# Substitutions in a nanobody against a DUF6892 domain-containing protein

The target was a DUF6892 domain-containing protein from Gammaproteobacteria, possibly a single domain of the full protein.

Target sequence: MDNNLKLLALGSLYDDDSEIKKQIDAIDEQNLDELVFGENPKYEWFDCIPEIEKQLLAINITDKQFEKITLLSGECCKTHHLIMPNWDGEGDEFAIKSFSGVEIMVNLKELEFLDFTSAKDIERLFELGIEEIDEYCGLSDDHKRVFIDMGVKVS

The site spanned helices and adjoining loops. It combined hydrophobic residues (V106, F126, L128, V146, M150) with many acidic ones (E103, E123, E127, E131, D142, D149). The binder was a 121-residue nanobody, numbered here sequentially rather than by an antibody scheme.

Starting binder sequence: QVQLVESGGGVVQPGRSLRLSCAASGFLPGVTFMGWYRQAPGKQRELVARIIIRTDRTNYADSVKGRFTISRDNSKNTMYLQMNSLKPEDTAVYYCAALEVLEGDSPEMHWGQGTQVTVSS

Co-folded model of the target and the binder:
């Protein structure tokens, strides 16, 4: 699974799964944001904290947990803000490079505030029960046409 | 070129069943899903059911869940729609559709010519 796709999945589950929430909160409780905001910072103001990203990506997501996911959103995503405390929604640090493995999210219906302009395999989304996609995520006109023909709201 | 031919439409009373068939031919390896759409007079075409070729996963419109079943027979390149407990609001022209995705080309929906289903008392 693409790393940034997994971070979005964890972010969605943070709100909907108590076991995932506990694991993410345990990482948050390490106070690694001191590496940016502390007296002797290791990282700059808009840097990612790799120590957090590594621990988040080590979390195992079960098939039953993936089935809970109905929405992937980059808006106020908990994992994004843990990795980059000053994340402002700009830049490509969390852009999706591949949709490989997305089909395990069998109940995924909505995509919003995502960046997949660099993904080479957007067509994998055609195999899902997607109901709505934010028009600014990086769809070509041809891909928008197919989603509209499929009955997906592109807005 | 993918070609689709529907059959099995007709006039039936409410509560009865029909089975639609869609025979697919031509170059099929690029087909990612097949499905049934319907269009009632004065309405937009809507998805009824689809099946993902790689996984056999299915999706249904809410209005038909529990009543309609999509399936396929790979040996005959044929897709079916079993329609049970038919209602007057199911009256429409039913279209077989296939999404073709080939490397390096734009994705393309292919459509059959349609088969009429009429549910009337």
């Amino acid at each position: 699974m693409d790393n940034n796709l997994k971070l979005l999945a964890l972010g969605s589950l943070y709100d909907d799964d108590s076991e995932i929430k506990k694991q993410i909160d345990a990482i948050d409780e390490q106070n690694l944001d001191e590496l940016v905001f502390g007296e002797n910072p290791k990282y700059e103001w808009f840097d990612c904290i790799p120590e957090i990203e590594k621990q988040l990506l080590a979390i195992n997501i079960t098939d039953k947990q993936f089935e809970k996911i109905t929405l992937l959103s980059g808006e106020c995503c908990k994992t994004h803000h843990l990795i980059m405390p000053n994340w402002d929604g700009e830049g490509d640090e969390f852009a999706i490079k591949s949709f490989s493995g997305v089909e395990i999210m069998v109940n995924l219906k909505e995509l919003e505030f995502l960046d997949f302009t660099s993904a080479k395999d957007i067509e994998r989304l055609f195999e899902l029960g997607i109901e709505e996609i934010d028009e600014y995520c990086g769809l070509s006109d041809d891909h928008k046409r197919v989603f509209i023909d499929m009955g997906v709201k592109v807005s | 070129q993918v070609q689709l031919v529907e059959s099995g439409g007709g006039v039936v009373q409410p509560g009865r069943s029909l089975r639609l068939s869609c025979a697919a031919s031509g170059f099929l390896p690029g087909v990612t899903f097949m499905g049934w759409y319907r269009q009632a007079p004065g309405k937009q075409r809507e998805l009824v059911a689809r099946i993902i070729i790689r996984t056999d996963r299915t999706n249904y419109a809410d209005s038909v869940k529990g009543r309609f079943t999509i399936s396929r027979d790979n040996s005959k390149n044929t897709m079916y729609l079993q329609m049970n407990s038919l209602k007057p609001e199911d009256t429409a022209v039913y279209y077989c559709a296939a999404l073709e995705v080939l490397e390096g080309d734009s994705p393309e929906m292919h459509w059959g010519q349609g088969t009429q289903v009429t549910v009337s008392s």

All structures and substitution effects were inferred by computational prediction, not measured. Each variant was built on the template, meaning the best design so far, and compared with it.

## Variant 1: I52Y

Binder I52, in CDR2, rested against target E127. With I52Y, predicted binding was essentially unchanged, and the template was kept. The model could not place this variant reliably, so it was unclear how the larger ring was tolerated.

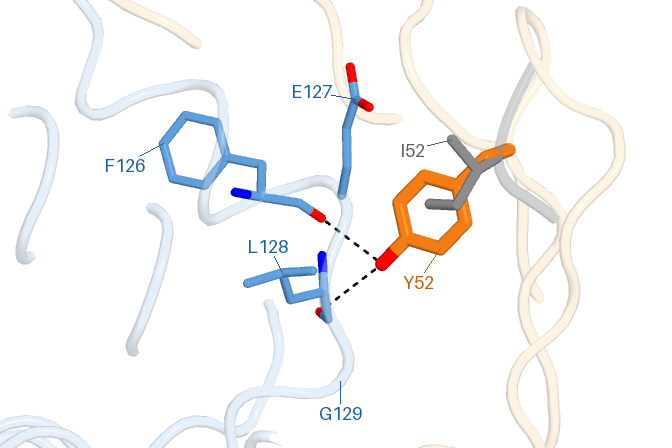
I52Y near target F126, E127, L128 and G129, with the old side chain in gray, the new one in orange and target residues in blue. Each close-up shows one of several predicted models, with close polar atoms joined by dashes; the description keeps to bonds found in a majority of the models.

## Variant 2: I52R

I52R replaced the same isoleucine beside target E127 with a long, positively charged side chain. The substitution was predicted to destabilize binding and was dropped. No dependable pose emerged to explain this, but a nearby acid was evidently not enough to make arginine useful here.

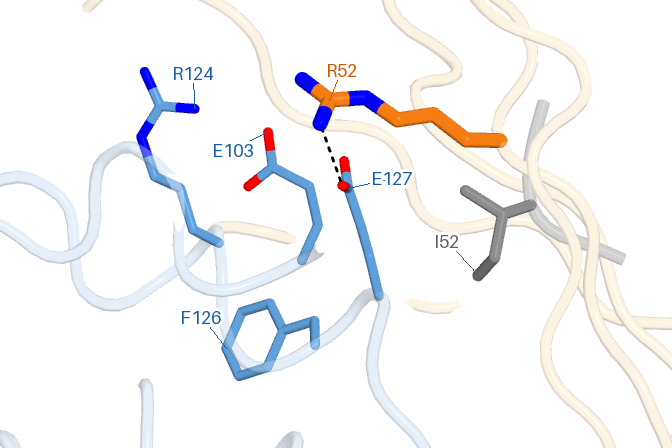
I52R with target E103, R124, F126 and E127.

## Variant 3: I52H

I52H put a polar ring where the isoleucine had touched target E127. Applied to the template, it disfavored binding in the model, so I52 stayed. The geometry was again uncertain, leaving no contacts to show why histidine fared worse than tyrosine.

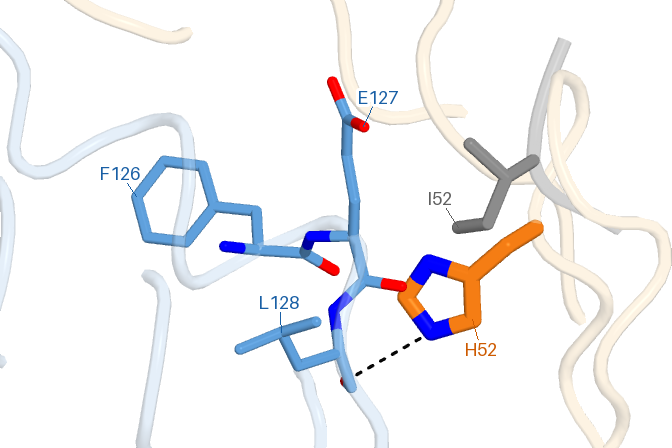
I52H beside target F126, E127 and L128.

## Variant 4: F33M

In CDR1, binder F33 lay against target M150. If F33M was introduced, binding was expected to weaken, and the template kept its phenylalanine. The variant had no trustworthy pose, although a flat, rigid ring may support the target's methionine better than a second flexible chain does.

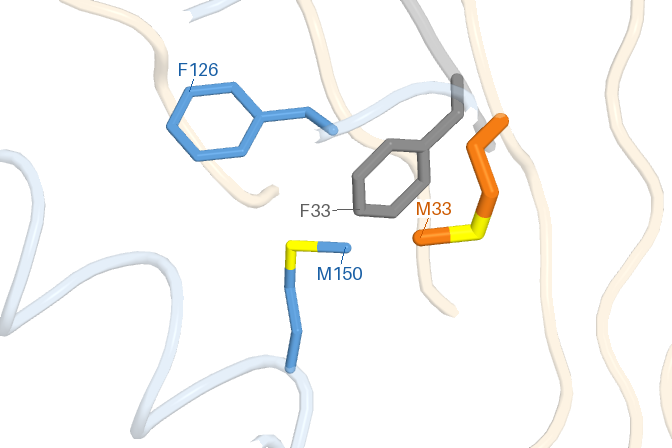
F33M with target F126 and M150.

## Variant 5: R50V

Binder R50, in CDR2, hydrogen-bonded to the backbone of target F126 and L128. The binder bearing R50V was predicted to engage the target less tightly than the template did, and was set aside. Its placement was uncertain, but a short hydrocarbon side chain cannot make those hydrogen bonds, and their loss was the likely cost.

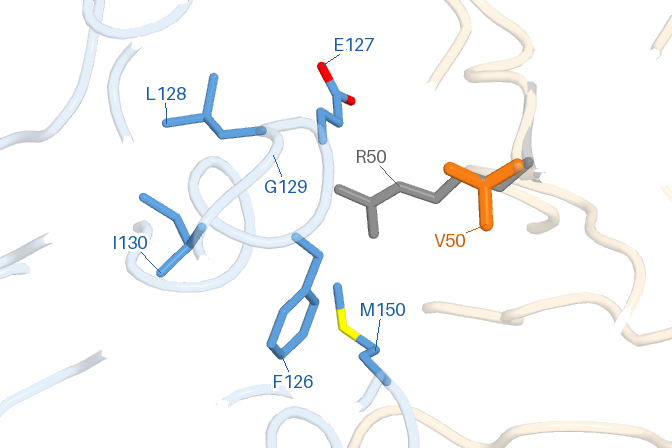
R50V overlaid on the earlier design's pose, with target F126 through I130 and M150.

## Variant 6: S106V

In CDR3, binder S106 touched target D142 and formed a hydrogen bond with it. The computed verdict on S106V was a gain, and this variant became the template.

Valine stayed against D142 without the hydrogen bond, while binder framework residue Y37 gained one to the backbone of target M150. The serine's bond may have been worth little, as is common where water competes for polar groups. The benefit could have come from local packing or from a shift in how the binder sat.

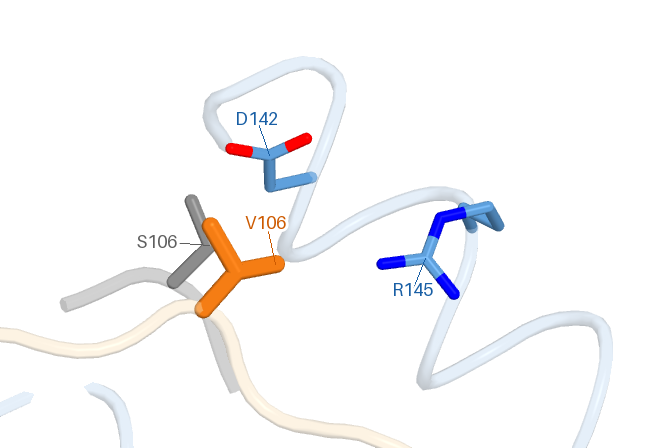
S106V beside target D142 and R145.

## Variant 7: T32S+I52G

Binder T32, in CDR1, had no consistent contact with the target, and I52 still leaned on target E127. With T32S+I52G, predicted binding improved relative to the template, and both substitutions were carried forward.

S32 grazed target E123, F126 and E127, and G52 only brushed E127. Elsewhere, binder R50 gained hydrogen bonds to the backbone of target I130 and M150. Binder Y37 left M150 to bond with the backbone of target D149, and binder P107 lost contact with target F126. Trimming two side chains may have let the binder settle where R50 could reach more backbone, but neither substitution was tested alone, so neither could be given the credit.

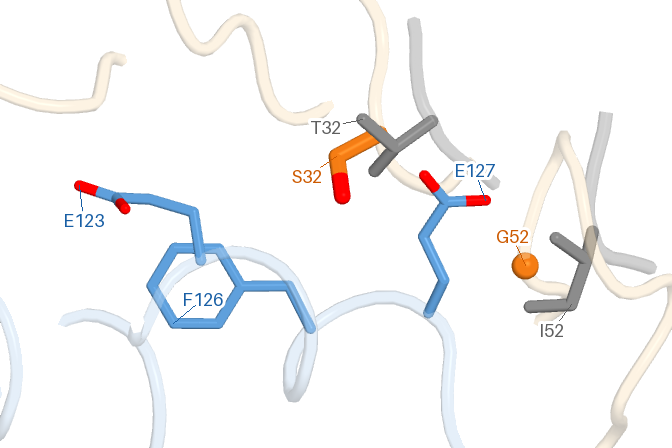
T32S+I52G with target E123, F126 and E127.

## Variant 8: P107W

Binder P107, in CDR3, now rested on target V146. P107W was predicted to be roughly neutral for binding and was not adopted.

Tryptophan also lay on V146, finding no further packing partner despite its size. Binder K65 gained a salt bridge to target E131, but binder V106 lost target D142, and binder D105 came near the like-charged target E123. These changes may have offset one another.

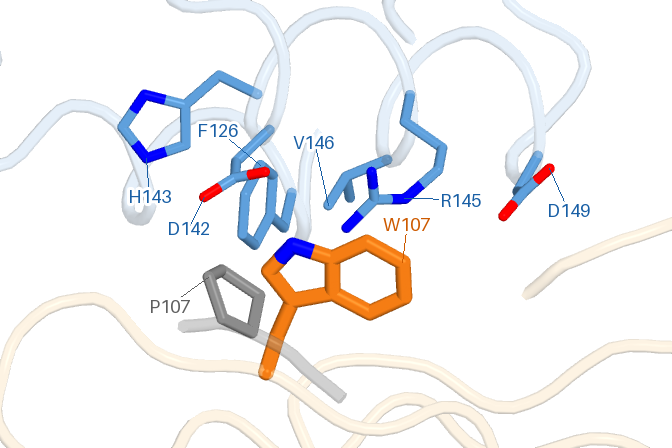
P107W among target F126, D142, H143, R145, V146 and D149.

## Variant 9: S32R+N59H

Binder S32 lightly touched target E123, F126 and E127, while N59 in CDR2 hydrogen-bonded to the backbone of target G129. Applied together, S32R+N59H disfavored modelled binding, and the template stood.

R32 lay against target E127 and formed a salt bridge with it, and H59 met target E131 in place of the backbone bond. Crowding at position 32 or the lost hydrogen bond might have outweighed the new charge pair, but the two effects could not be separated.

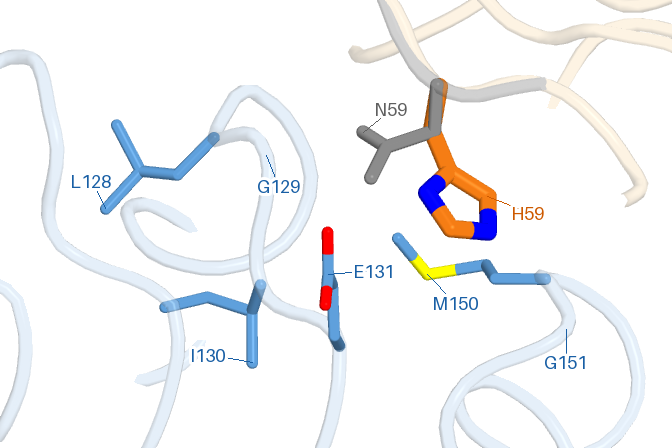
N59H with target L128 through E131, M150 and G151.

## Variant 10: S32D+R54L

Binder R54, in CDR2, held target E127 through packing, a salt bridge and a backbone hydrogen bond, and S32 skimmed the same region. With S32D+R54L introduced, binding was expected to weaken sharply, and both were discarded.

No reliable pose was obtained. The pair removed a positive partner of E127 and added a negative charge near target E123 and E127. An electrostatic penalty was therefore plausible, though each substitution's share was unknown.

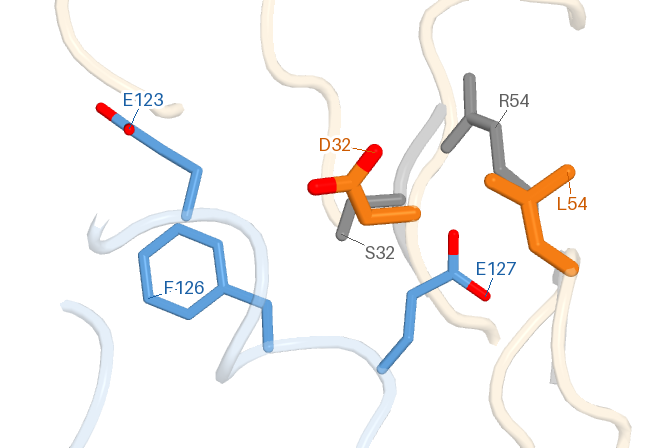
S32D+R54L with target E123, F126 and E127.

## Variant 11: P107F

P107F placed a phenyl ring where the binder's proline touched target V146. The resulting binder was predicted to engage the target more tightly than the template did, and replaced it.

F107 nestled against target F126, D142, H143 and V146. As with tryptophan, binder V106 lost D142 and binder D105 approached target E123. The difference therefore seemed to lie in fit: phenylalanine spanned a partly hydrophobic patch that neither proline nor the bulkier tryptophan had covered in this template.

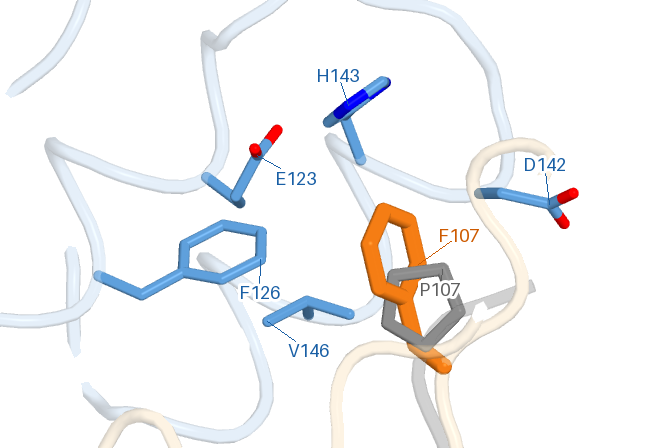
P107F among target E123, F126, D142, H143 and V146.

## Variant 12: D105Y

Binder D105, in CDR3, lay against target H143 and close to the negative charge of target E123. The computed verdict on D105Y was a large loss, so aspartate was retained.

Tyrosine made only glancing contact with target K120, E123 and H143, and binder F107 lost its contact with target D142. Any relief from charge repulsion was apparently outweighed. Aspartate may have supported the loop shape that seated F107, or the tyrosine may have been too large for the space.

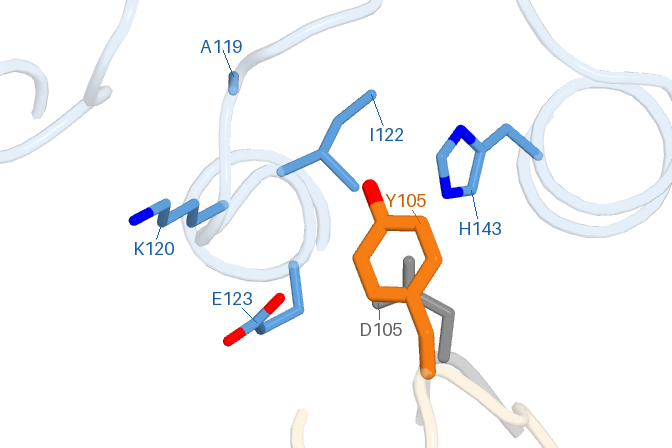
D105Y near target A119, K120, I122, E123 and H143.

## Variant 13: T55R

In CDR2, binder T55 touched target E127 and hydrogen-bonded to its backbone. With T55R, predicted binding weakened relative to the template, which kept threonine.

Arginine reached target E103 and formed salt bridges with both E103 and E127, but the backbone bond disappeared. Charge pairs made by a long, flexible side chain may have been worth less than the threonine's short, well-placed hydrogen bond.

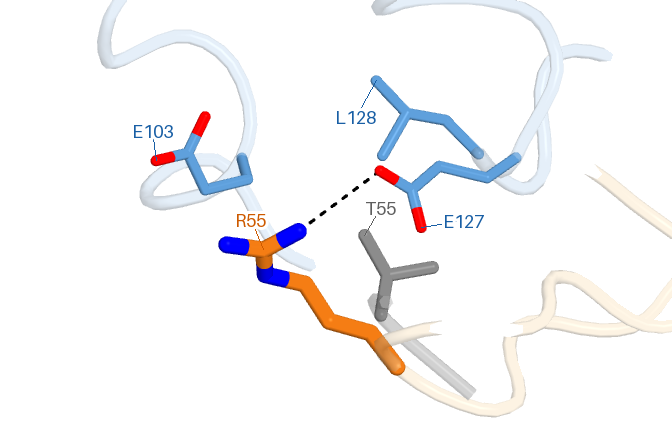
T55R with target E103, E127 and L128.

## Variant 14: G52R

Binder G52 made only marginal contact with target E127. G52R was predicted to be strongly destabilizing for binding, and glycine stayed.

The variant could not be positioned with confidence. Arginine had now lost to both isoleucine and glycine here. It may have been hard to accommodate near binder R50 and R54, which carry the same charge. Size alone seemed an incomplete explanation, since tyrosine had been tolerated in the starting design.

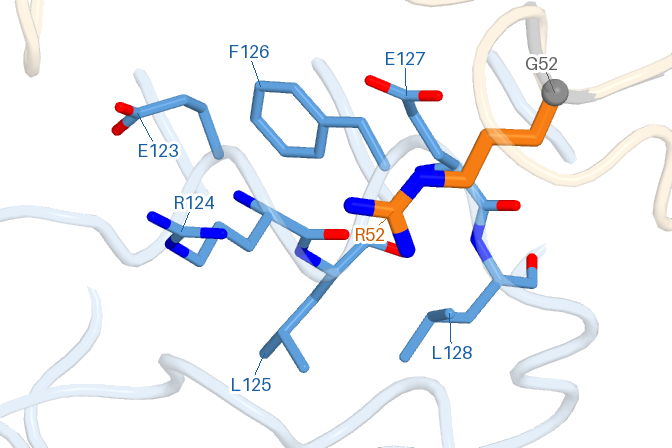
G52R overlaid on the earlier design's pose, with target E123 through L128.

## Variant 15: N59F

In this template, binder N59 only skimmed target G129, I130 and E131. Applied to it, N59F favored binding in the model and was carried forward.

F59 lay against target E131 and G151, and binder S32 came into firmer contact with target E127. The ring probably suited the surface offered by the glycine and the glutamate's hydrocarbon stem. The asparagine's earlier backbone bond was already absent, so there may have been little to lose.

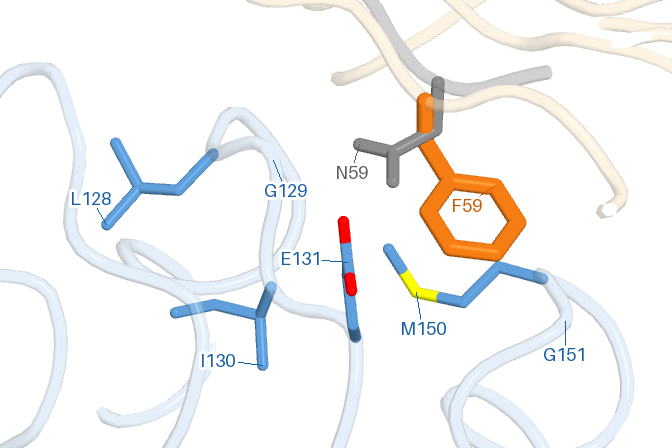
N59F with target L128 through E131, M150 and G151.

## Variant 16: R57D

Binder R57, in CDR2, hydrogen-bonded to the backbone of target E103 and lay across target V106 and L128. The binder bearing R57D was predicted to engage the target less tightly than the template did, and was not kept.

Aspartate retained only the L128 contact. It was probably too short to replace the arginine's other interactions, and its charge was likely a poor match for this acidic surface.

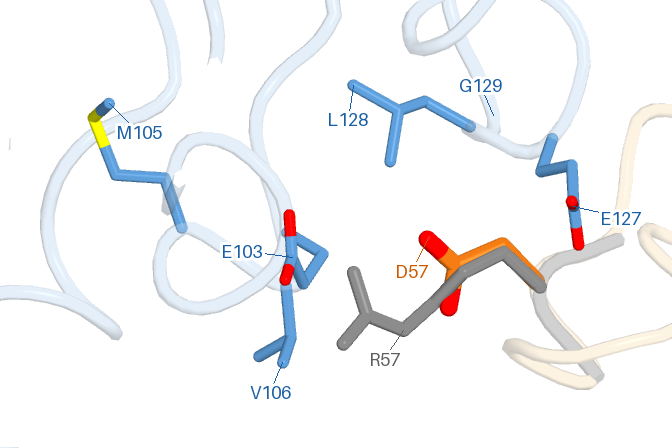
R57D near target E103, M105, V106, E127, L128 and G129.

## The final design and what the target favored

The best design was variant 15, carrying T32S+I52G+N59F+S106V+P107F. Its predicted binding was far better than that of the starting design, and its interface was modelled with confidence.

Final binder sequence: QVQLVESGGGVVQPGRSLRLSCAASGFLPGVSFMGWYRQAPGKQRELVARIGIRTDRTFYADSVKGRFTISRDNSKNTMYLQMNSLKPEDTAVYYCAALEVLEGDVFEMHWGQGTQVTVSS

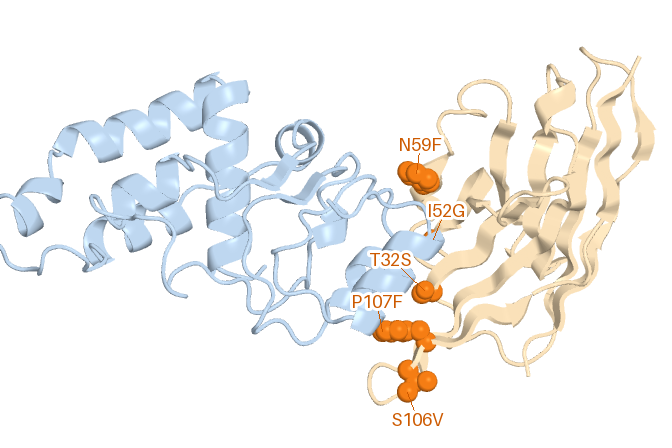
The final complex, with the target in pale blue, the binder in pale orange and side chains that differ from the start as orange spheres.

The predictions favored a binder that hydrogen-bonded to the target's backbone. Binder R50 bonded to target L128, I130 and M150, T55 to target E127, R57 to target E103, and Y37 to target D149. The replacements tried at binder positions 50, 55 and 57 all weakened predicted binding. Salt bridges from binder R54 to target E127 and from binder K65 to target E131 accompanied these bonds.

They also favored well-fitted hydrophobic side chains, especially phenylalanine: binder F33 on target M150, F59 on target E131 and G151, and F107 on the patch around target F126 and V146, where tryptophan brought no gain. Binder L47, L99 and V101 added further packing. Valine was preferred to serine at binder position 106, although its direct contact did not persist, and the small residues S32 and G52 were favored as a pair.

The predictions argued against choosing residues by charge alone. Despite the acidic site, arginine was unfavorable at binder positions 52 and 55, and at 32 when paired with N59H, even where salt bridges formed. Histidine at 52 was also best avoided, as was making the binder more negative through R57D or S32D+R54L. Yet binder D105 was strongly preferred to tyrosine, even with a target glutamate close by.